The surface our binder covers is a mostly helical patch on the bacterial UPF0178 protein GX401_04165. It has a hydrophobic middle, with aspartates on one side and a tyrosine among basic residues on the other. The structures and binding effects we discuss all come from computer predictions, and none has been measured.

Here is the target: MKIFIDADGCPVVDITVKICKENGIECIIVTDTSHVFNKPNATTLTVSKGADSVDFALVNMLSKGDIAVTQDYGLAAMCLSKQAFPISQNGMIYNDFNIGSLLQARYTAKKLRQSGKHHLKGPGKRTPQQDKDYEKSLQALITQLNGNG

And here is the starting minibinder, 94 residues long: SKEEEKAKKEYKENMKKLEKLYEETKDENAPDKSFFEGEMYAVKLFRLVSKFSFSALTGIYSKLSEKEKYEEQKKLFKMFREIEKRLDKKADNQ

The predicted pose of the binder on its target:
């Protein structure tokens, strides 16, 4: 089992690296930025210009049973096609049952607000409780997958 | 084997559905009329993508090179992302 992080805009990189170290899990940070993620307990893979996108590079490396940290529903759907376990920054685990409802709720909320020409905004400011919820959820997922093996 | 032929058939059928979504979403400025129908295009797209079996390409069709498998996955990925962009733009314009 490996854990991949879609690192651009991800607020849980450090939490995830810590949990991987504590559980002896290989952690791979995937990014397209020119700045280097210097995390001593993780491997950083930088996708160069003219190469594939970060999300395709991540999906291409996934094996069955791997975990992927992402806020991107499209990347999550592709992770599911590889029988990997996509988890969001708030600790929600994507699956075949919830991904359709999440998309419907997103587009319905955007339409109903009728607030004009803005993009659909994500959640409000991230809270310390969201970090704790993520940590608890990721650890529970790891425990479940290791307990079955 | 029968399992290989079934997987190949399902892959081809799913590819046709994806191509149909690609054509139906081609006009980014047209509204997403499926929004008030039983199943939105976005839901159809994501459910379809989750059902693609890349193992049917990589494990069943042993005659494909690793480069050919990689390029086919990349083609599917690009088509999916393009449809997703179109649907997001339609949602912004409605």
């Amino acid at each position: 089992m490996k854990i991949f992080i879609d690192a651009d805009g991800c607020p849980v990189v450090d939490i995830t690296v810590k949990i991987c170290k504590e559980n002896g899990i290989e952690c791979i940070i995937v990014t397209d930025t020119s700045h280097v993620f210097n995390k001593p307990n993780a491997t950083t893979l930088t996708v160069s210009k003219g190469a594939d996108s970060v999300d395709f590079a991540l999906v291409n490396m996934l094996s069955k049973g791997d975990i992927a940290v992402t806020q991107d529903y499209g990347l999550a759907a592709m992770c599911l096609s590889k029988q990997a376990f996509p988890i969001s920054q708030n600790g929600m685990i994507y699956n075949d049952f919830n991904i359709g409802s999440l998309l419907q709720a997103r587009y319905t909320a955007k339409k109903l607000r009728q607030s004009g020409k803005h993009h659909l905004k994500g959640p409000g400011k991230r809270t310390p409780q969201q970090d704790k919820d993520y940590e608890k959820s990721l650890q529970a997922l790891i425990t479940q997958l290791n307990g079955n093996g | 084997s029968k399992e290989e032929e079934k997987a190949k058939k399902e892959y081809k059928e799913n590819m046709k559905k994806l191509e149909k979504l690609y054509e139906e979403t081609k006009d980014e400025n047209a509204p997403d009329k499926s929004f008030f129908e039983g199943e939105m295009y976005a839901v159809k797209l994501f459910r379809l993508v989750s059902k693609f079996s890349f193992s049917a390409l990589t494990g069943i069709y042993s005659k494909l090179s690793e480069k050919e498998k990689y390029e086919e996955q990349k083609k599917l990925f690009k088509m999916f992302r393009e449809i997703e962009k179109r649907l997001d733009k339609k949602a912004d314009n409605q």

The binder lays its second and fourth helices across the patch, from the target's Phe56, past Met78, to Tyr107. Each step mutates the best design so far and is compared with it.

We begin with Pro31Ser/Glu39Leu/Phe46Met, which is expected to enhance affinity. Phe46 lay against the target's Tyr73, Gly74, Ala77, Ile99 and Leu103; the pose now shifts, and Met46 rests on Met78. Leu39 grazes the target's Leu103, while Ser31, like the proline, makes no lasting contact. The binder's Asp32 also gains a hydrogen bond to the target's Tyr107. The new seating may be what helps, though no mutation can be credited alone. We carry all three forward.

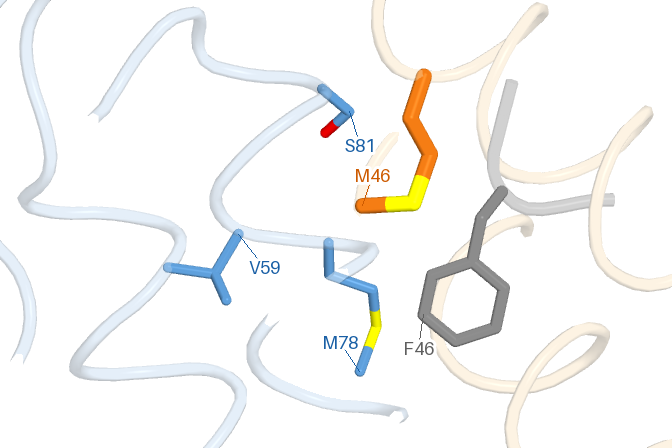
Phe46Met near target Val59, Met78 and Ser81, with the old binder overlaid on the new pose, the old side chain gray, the new one orange and target residues blue. Here and below, any dashes link polar atoms that lie close in one sampled model; the description keeps to bonds found in a majority of the models.

Next, Phe36Tyr/Tyr70Lys/Phe77His is expected to give a much weaker binder. Tyr36 loses the target's Leu103, and Lys70 gives up packing on Phe56 and only brushes Asn60. His77 keeps the phenylalanine's neighbors but is more polar. Poorer hydrophobic packing is a plausible cause, and we discard the set.

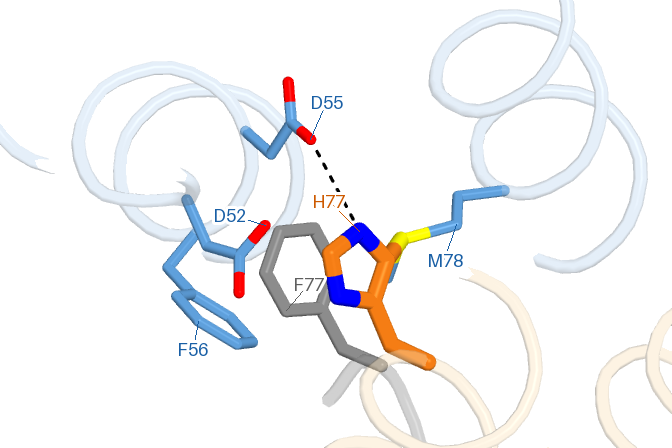
Phe77His beside target Asp52, Asp55, Phe56 and Met78.

Tyr70Glu, on its own, is expected to reduce affinity. The tyrosine lay against the target's Phe56 and Asn60, whereas glutamate only hydrogen-bonds to Asn60. That bond apparently cannot make up for the ring, so tyrosine stays.

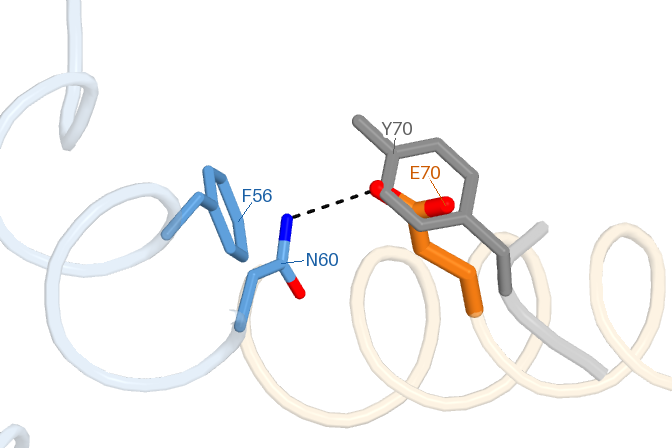
Tyr70Glu with target Phe56 and Asn60.

With Leu39Ile, we expect a far weaker binder. Both side chains merely graze the target's Leu103, and the binder's Arg81 loses touch with Met78. These contacts hardly explain so large an effect. Isoleucine's branching near the backbone may suit the second helix less well, and we keep leucine.

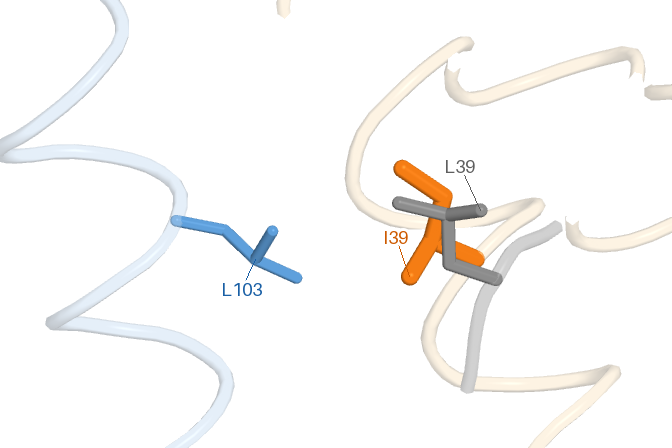
Leu39Ile near target Leu103.

Leu87Ala is expected to weaken binding. Alanine still touches the target's Tyr107, but offers the ring less surface, and the binder's Phe36 comes away from Leu103. The larger leucine probably supports this hydrophobic cluster, and it stays.

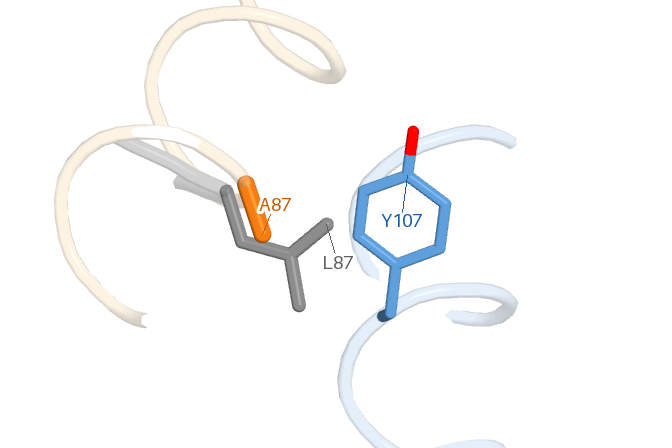
Leu87Ala against target Tyr107.

For Arg47Leu, the expectation is a large drop in affinity. On the target, arginine hydrogen-bonds to the Leu80 backbone, packs against Ser81 and forms a salt bridge with Asp96. Leucine touches Leu80 and Asp96 but can make neither polar interaction, which likely accounts for the loss. We retain arginine.

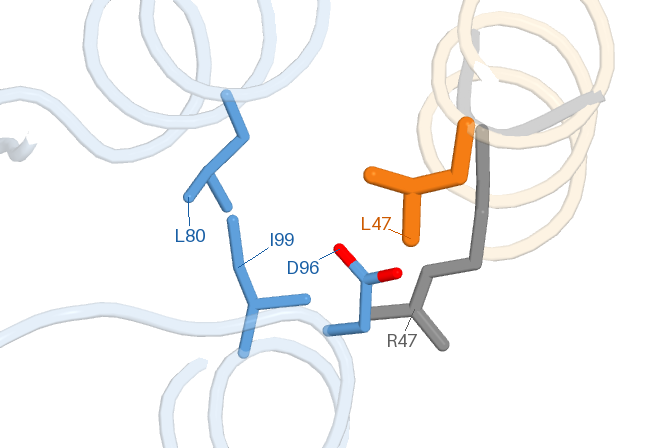
Arg47Leu with target Leu80, Asp96 and Ile99, the old binder overlaid on the new pose.

Met40Tyr/Arg47Thr/Gln73Lys is also expected to bind far more weakly. Beforehand, Met40 skimmed the target's Ile99 and Leu103, and Gln73 lay on Phe56. The mutant cannot be placed reliably, so we have no new contacts to read. Losing Arg47 again is a reasonable suspect, but the other mutations may contribute. None is kept.

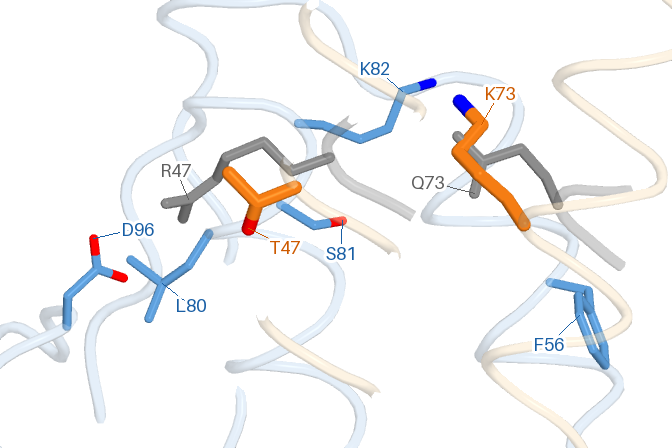
Arg47Thr and Gln73Lys with target Phe56, Leu80, Ser81, Lys82 and Asp96.

Now take Phe77Leu/Arg81Leu/Asp92Pro, which is expected to reduce affinity sharply. Arg81 formed salt bridges with the target's Asp52, Asp55 and Asp72, and leucine leaves that acidic cluster without its partner. Pro92 abandons the target's Lys110 and Gln114, Leu77 still reaches Phe56 and Met78, and the pose moves. Lost charge pairing at both sites may be responsible, and we pass on this design.

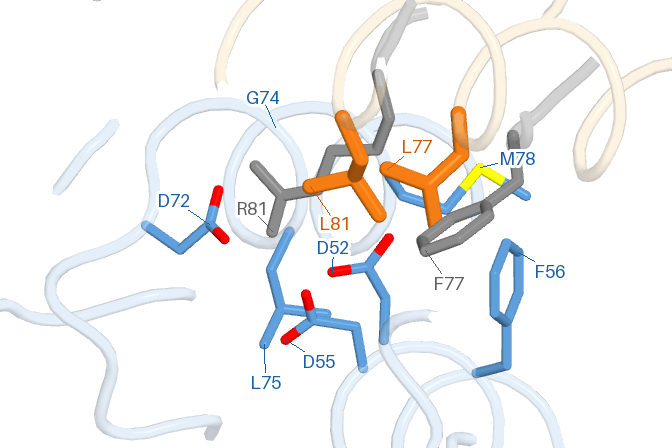
Arg81Leu and Phe77Leu among target Asp52, Asp55, Phe56, Asp72, Gly74, Leu75 and Met78.

From Tyr70Phe/Arg81Gln/Glu84Val we again expect a much weaker binder. Phe70 touches the target's Asn60 but no longer Phe56, and neutral Gln81 scarcely reaches the aspartates. Val84 removes a likely repulsion from the target's Asp72, but also a salt bridge to Arg106. The missing ion pairs seem to outweigh any relief, so these mutations are dropped.

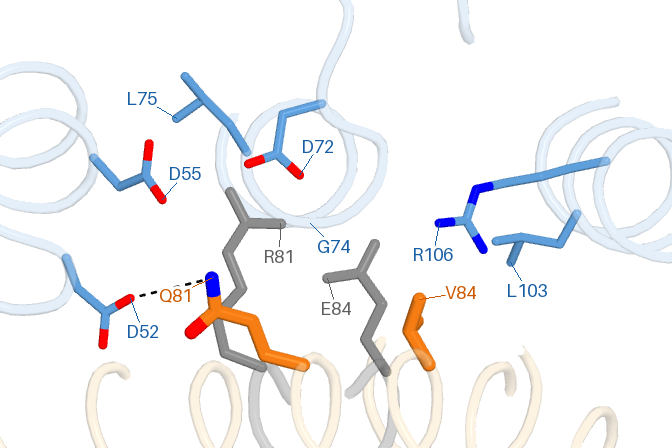
Arg81Gln and Glu84Val with target Asp52, Asp55, Asp72, Gly74, Leu75, Leu103 and Arg106.

Lys8Leu/Leu39Met/Gln73Arg is expected to leave affinity about the same. Position 8 has no stable target contact either way, and Met39 loses the faint touch on the target's Leu103. Arg73 stays on Phe56 and adds a hydrogen bond to Asn60, but also lies against the positively charged Lys82. Gains and costs may cancel, and the best design so far stands.

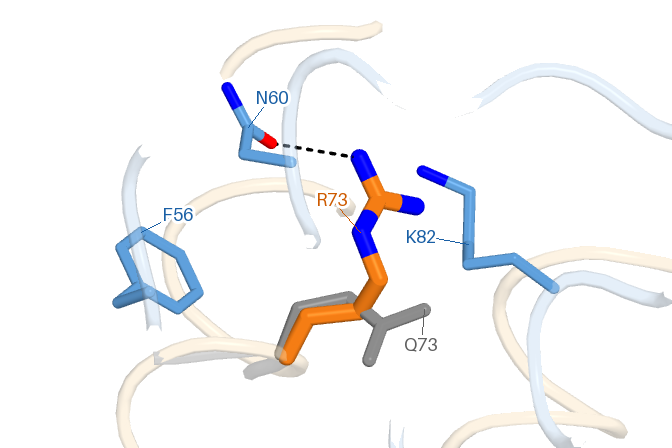
Gln73Arg with target Phe56, Asn60 and Lys82.

Ser50Asn is expected to make a stronger binder. Both residues, on the second helix, pack against the target's Lys82. The larger amide may fit this polar edge better, although the contacts show no clear reason. Asn50 joins the best design so far.

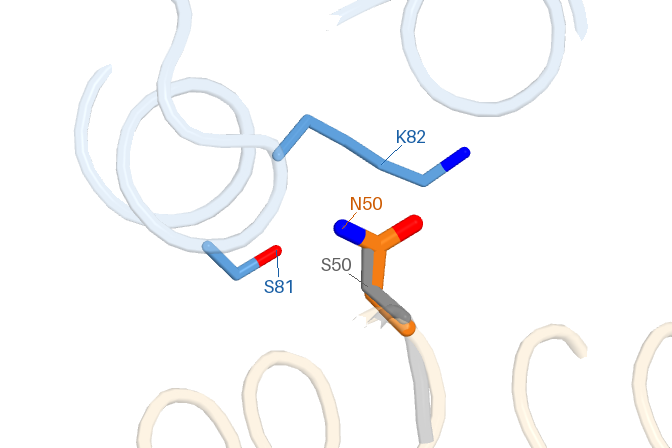
Ser50Asn beside target Ser81 and Lys82.

With Asp32Glu, expected affinity is essentially unchanged. Either acid packs against the target's Tyr107, hydrogen-bonds to it and forms a salt bridge with Lys111. The site seems to tolerate the extra length, and we stay with aspartate.

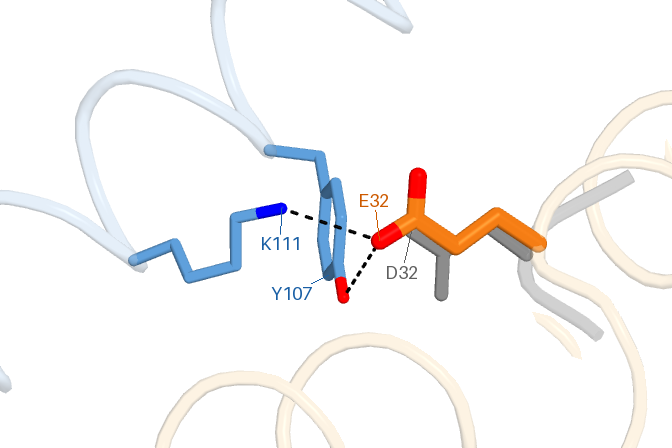
Asp32Glu with target Tyr107 and Lys111.

Asp32Ser/Tyr70Arg/Leu87Phe is expected to cut affinity greatly. Serine loses those bonds to the target's Tyr107 and Lys111, and Arg70 leaves Phe56, only brushing Asn60. Phe87 still packs on Tyr107. Both ends of the interface appear to loosen, and we set the combination aside.

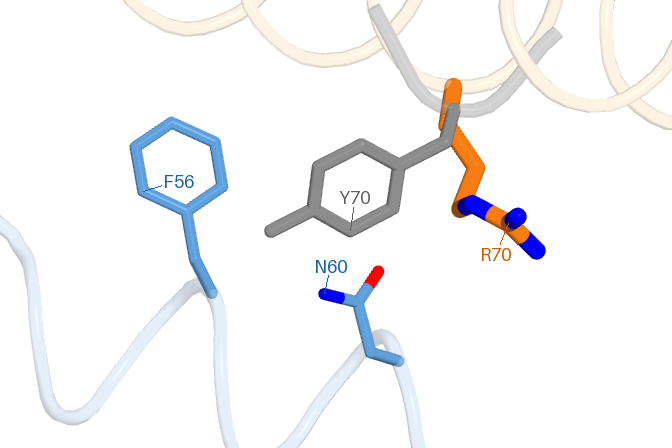
Tyr70Arg near target Phe56 and Asn60.

For Phe36Leu/Glu84Leu/Ala91Arg, we expect much weaker binding. Leu36 no longer reaches the target's Tyr107, and Leu84 cannot pair with Arg106. Ala91 nestled against the target's Tyr107, Lys110 and Lys111, whereas arginine keeps only the tyrosine. A long, positive side chain may be unwelcome beside those lysines, though we cannot separate the causes. Nothing is carried forward.

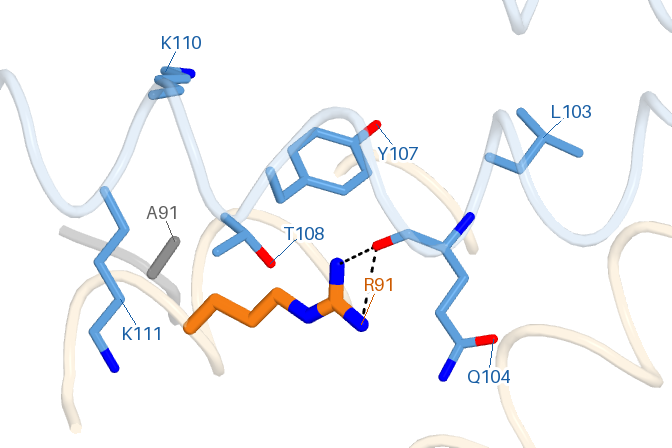
Ala91Arg with target Leu103, Gln104, Tyr107, Thr108, Lys110 and Lys111.

Phe36Tyr/Leu87Ile/Asp92Tyr is likewise expected to be a far weaker binder. Tyr36 keeps the target's Gln104 but loses Leu103 and Tyr107, while Ile87 stays on Tyr107. Tyr92 has a backbone hydrogen bond with the target's Gln114, but no salt bridge to Lys110. Thinner packing and the lost charge could both matter, and we reject the set.

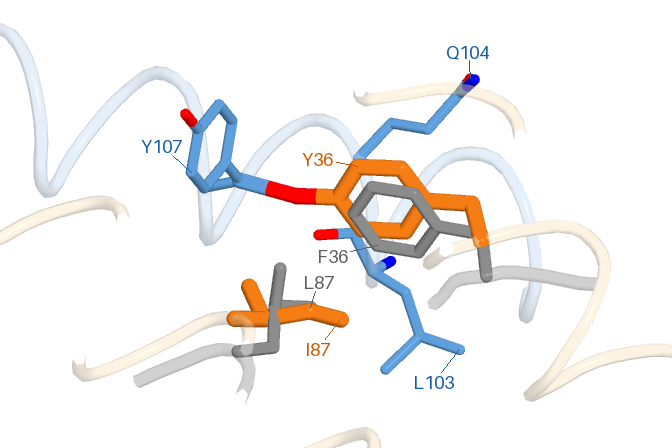
Phe36Tyr and Leu87Ile with target Leu103, Gln104 and Tyr107.

Met15Lys is expected to enhance affinity. This position is on the binder's first helix, and neither residue makes a lasting contact with the target, so the interface offers no explanation. Lysine might help indirectly, through the binder's own fold or charge. We keep it.

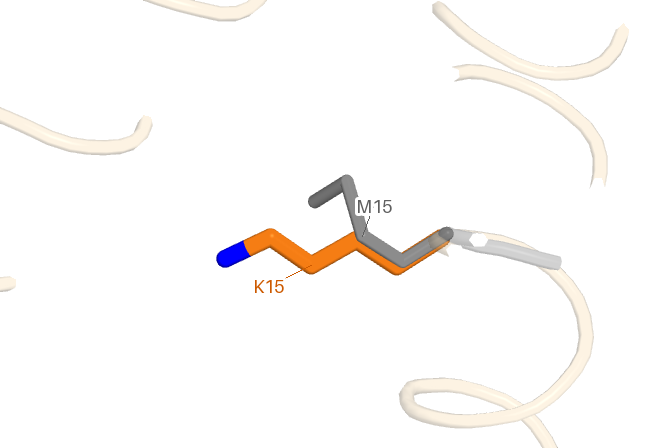
Met15Lys, with no target residue close enough to be drawn.

Tyr70Gln brings a large expected loss of affinity. Glutamine holds neither the target's Phe56 nor Asn60, and the binder's Phe80 and Arg81 slip off Met78. Glutamate at least bonded to Asn60, which may be why it cost less. Tyrosine remains.

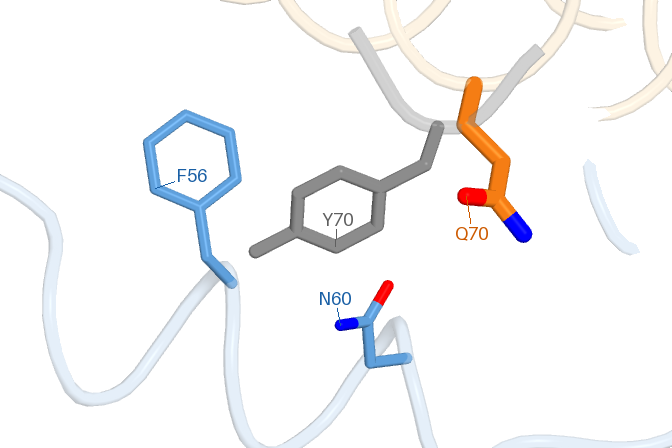
Tyr70Gln near target Phe56 and Asn60.

The best design overall therefore carries Met15Lys/Pro31Ser/Glu39Leu/Phe46Met/Ser50Asn. It is expected to be a much stronger binder than the starting design, and its interface is predicted with confidence.

Its sequence is: SKEEEKAKKEYKENKKKLEKLYEETKDENASDKSFFEGLMYAVKLMRLVNKFSFSALTGIYSKLSEKEKYEEQKKLFKMFREIEKRLDKKADNQ

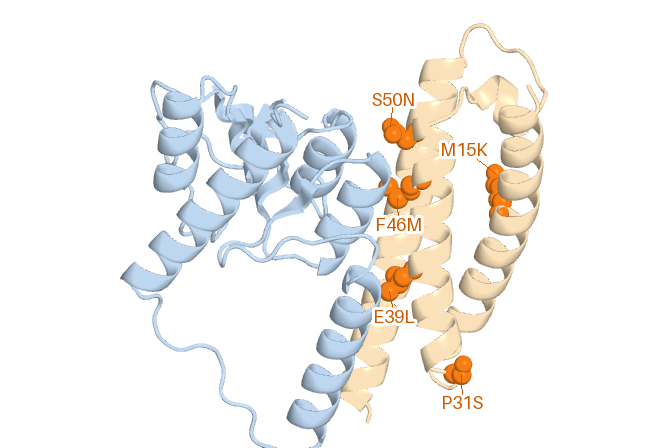
The whole final complex, with the target pale blue, the binder pale orange and side chains that differ from the start as orange spheres.

So what does this target want? The predictions favor a hydrophobic center, with the binder's Val43, Met46, Phe77 and Phe80 covering the target's Ala77 and Met78. On one flank, they favor tyrosine at binder position 70, against the target's Phe56 and Asn60. On the other, leucine at 87 packs on the target's Tyr107, joined by the binder's Phe36 and small Ala91, though those two were only changed alongside other mutations.

Around that center, the predictions favor matched charges. The binder's Arg47 meets the target's Asp96 and the Leu80 backbone, and its Arg81 faces the aspartate cluster. Acids at binder positions 32, 84 and 92 pair with the target's Lys111, Arg106 and Lys110, respectively. Of these charges, only Arg47 was removed on its own. Asparagine at binder position 50 and lysine at 15 are also preferred, for less visible reasons.

The changes to avoid, by these predictions, are replacing the ring at binder position 70 with a flexible polar side chain, shrinking Leu87, putting isoleucine at 39, and neutralizing the residues that meet the target's charges.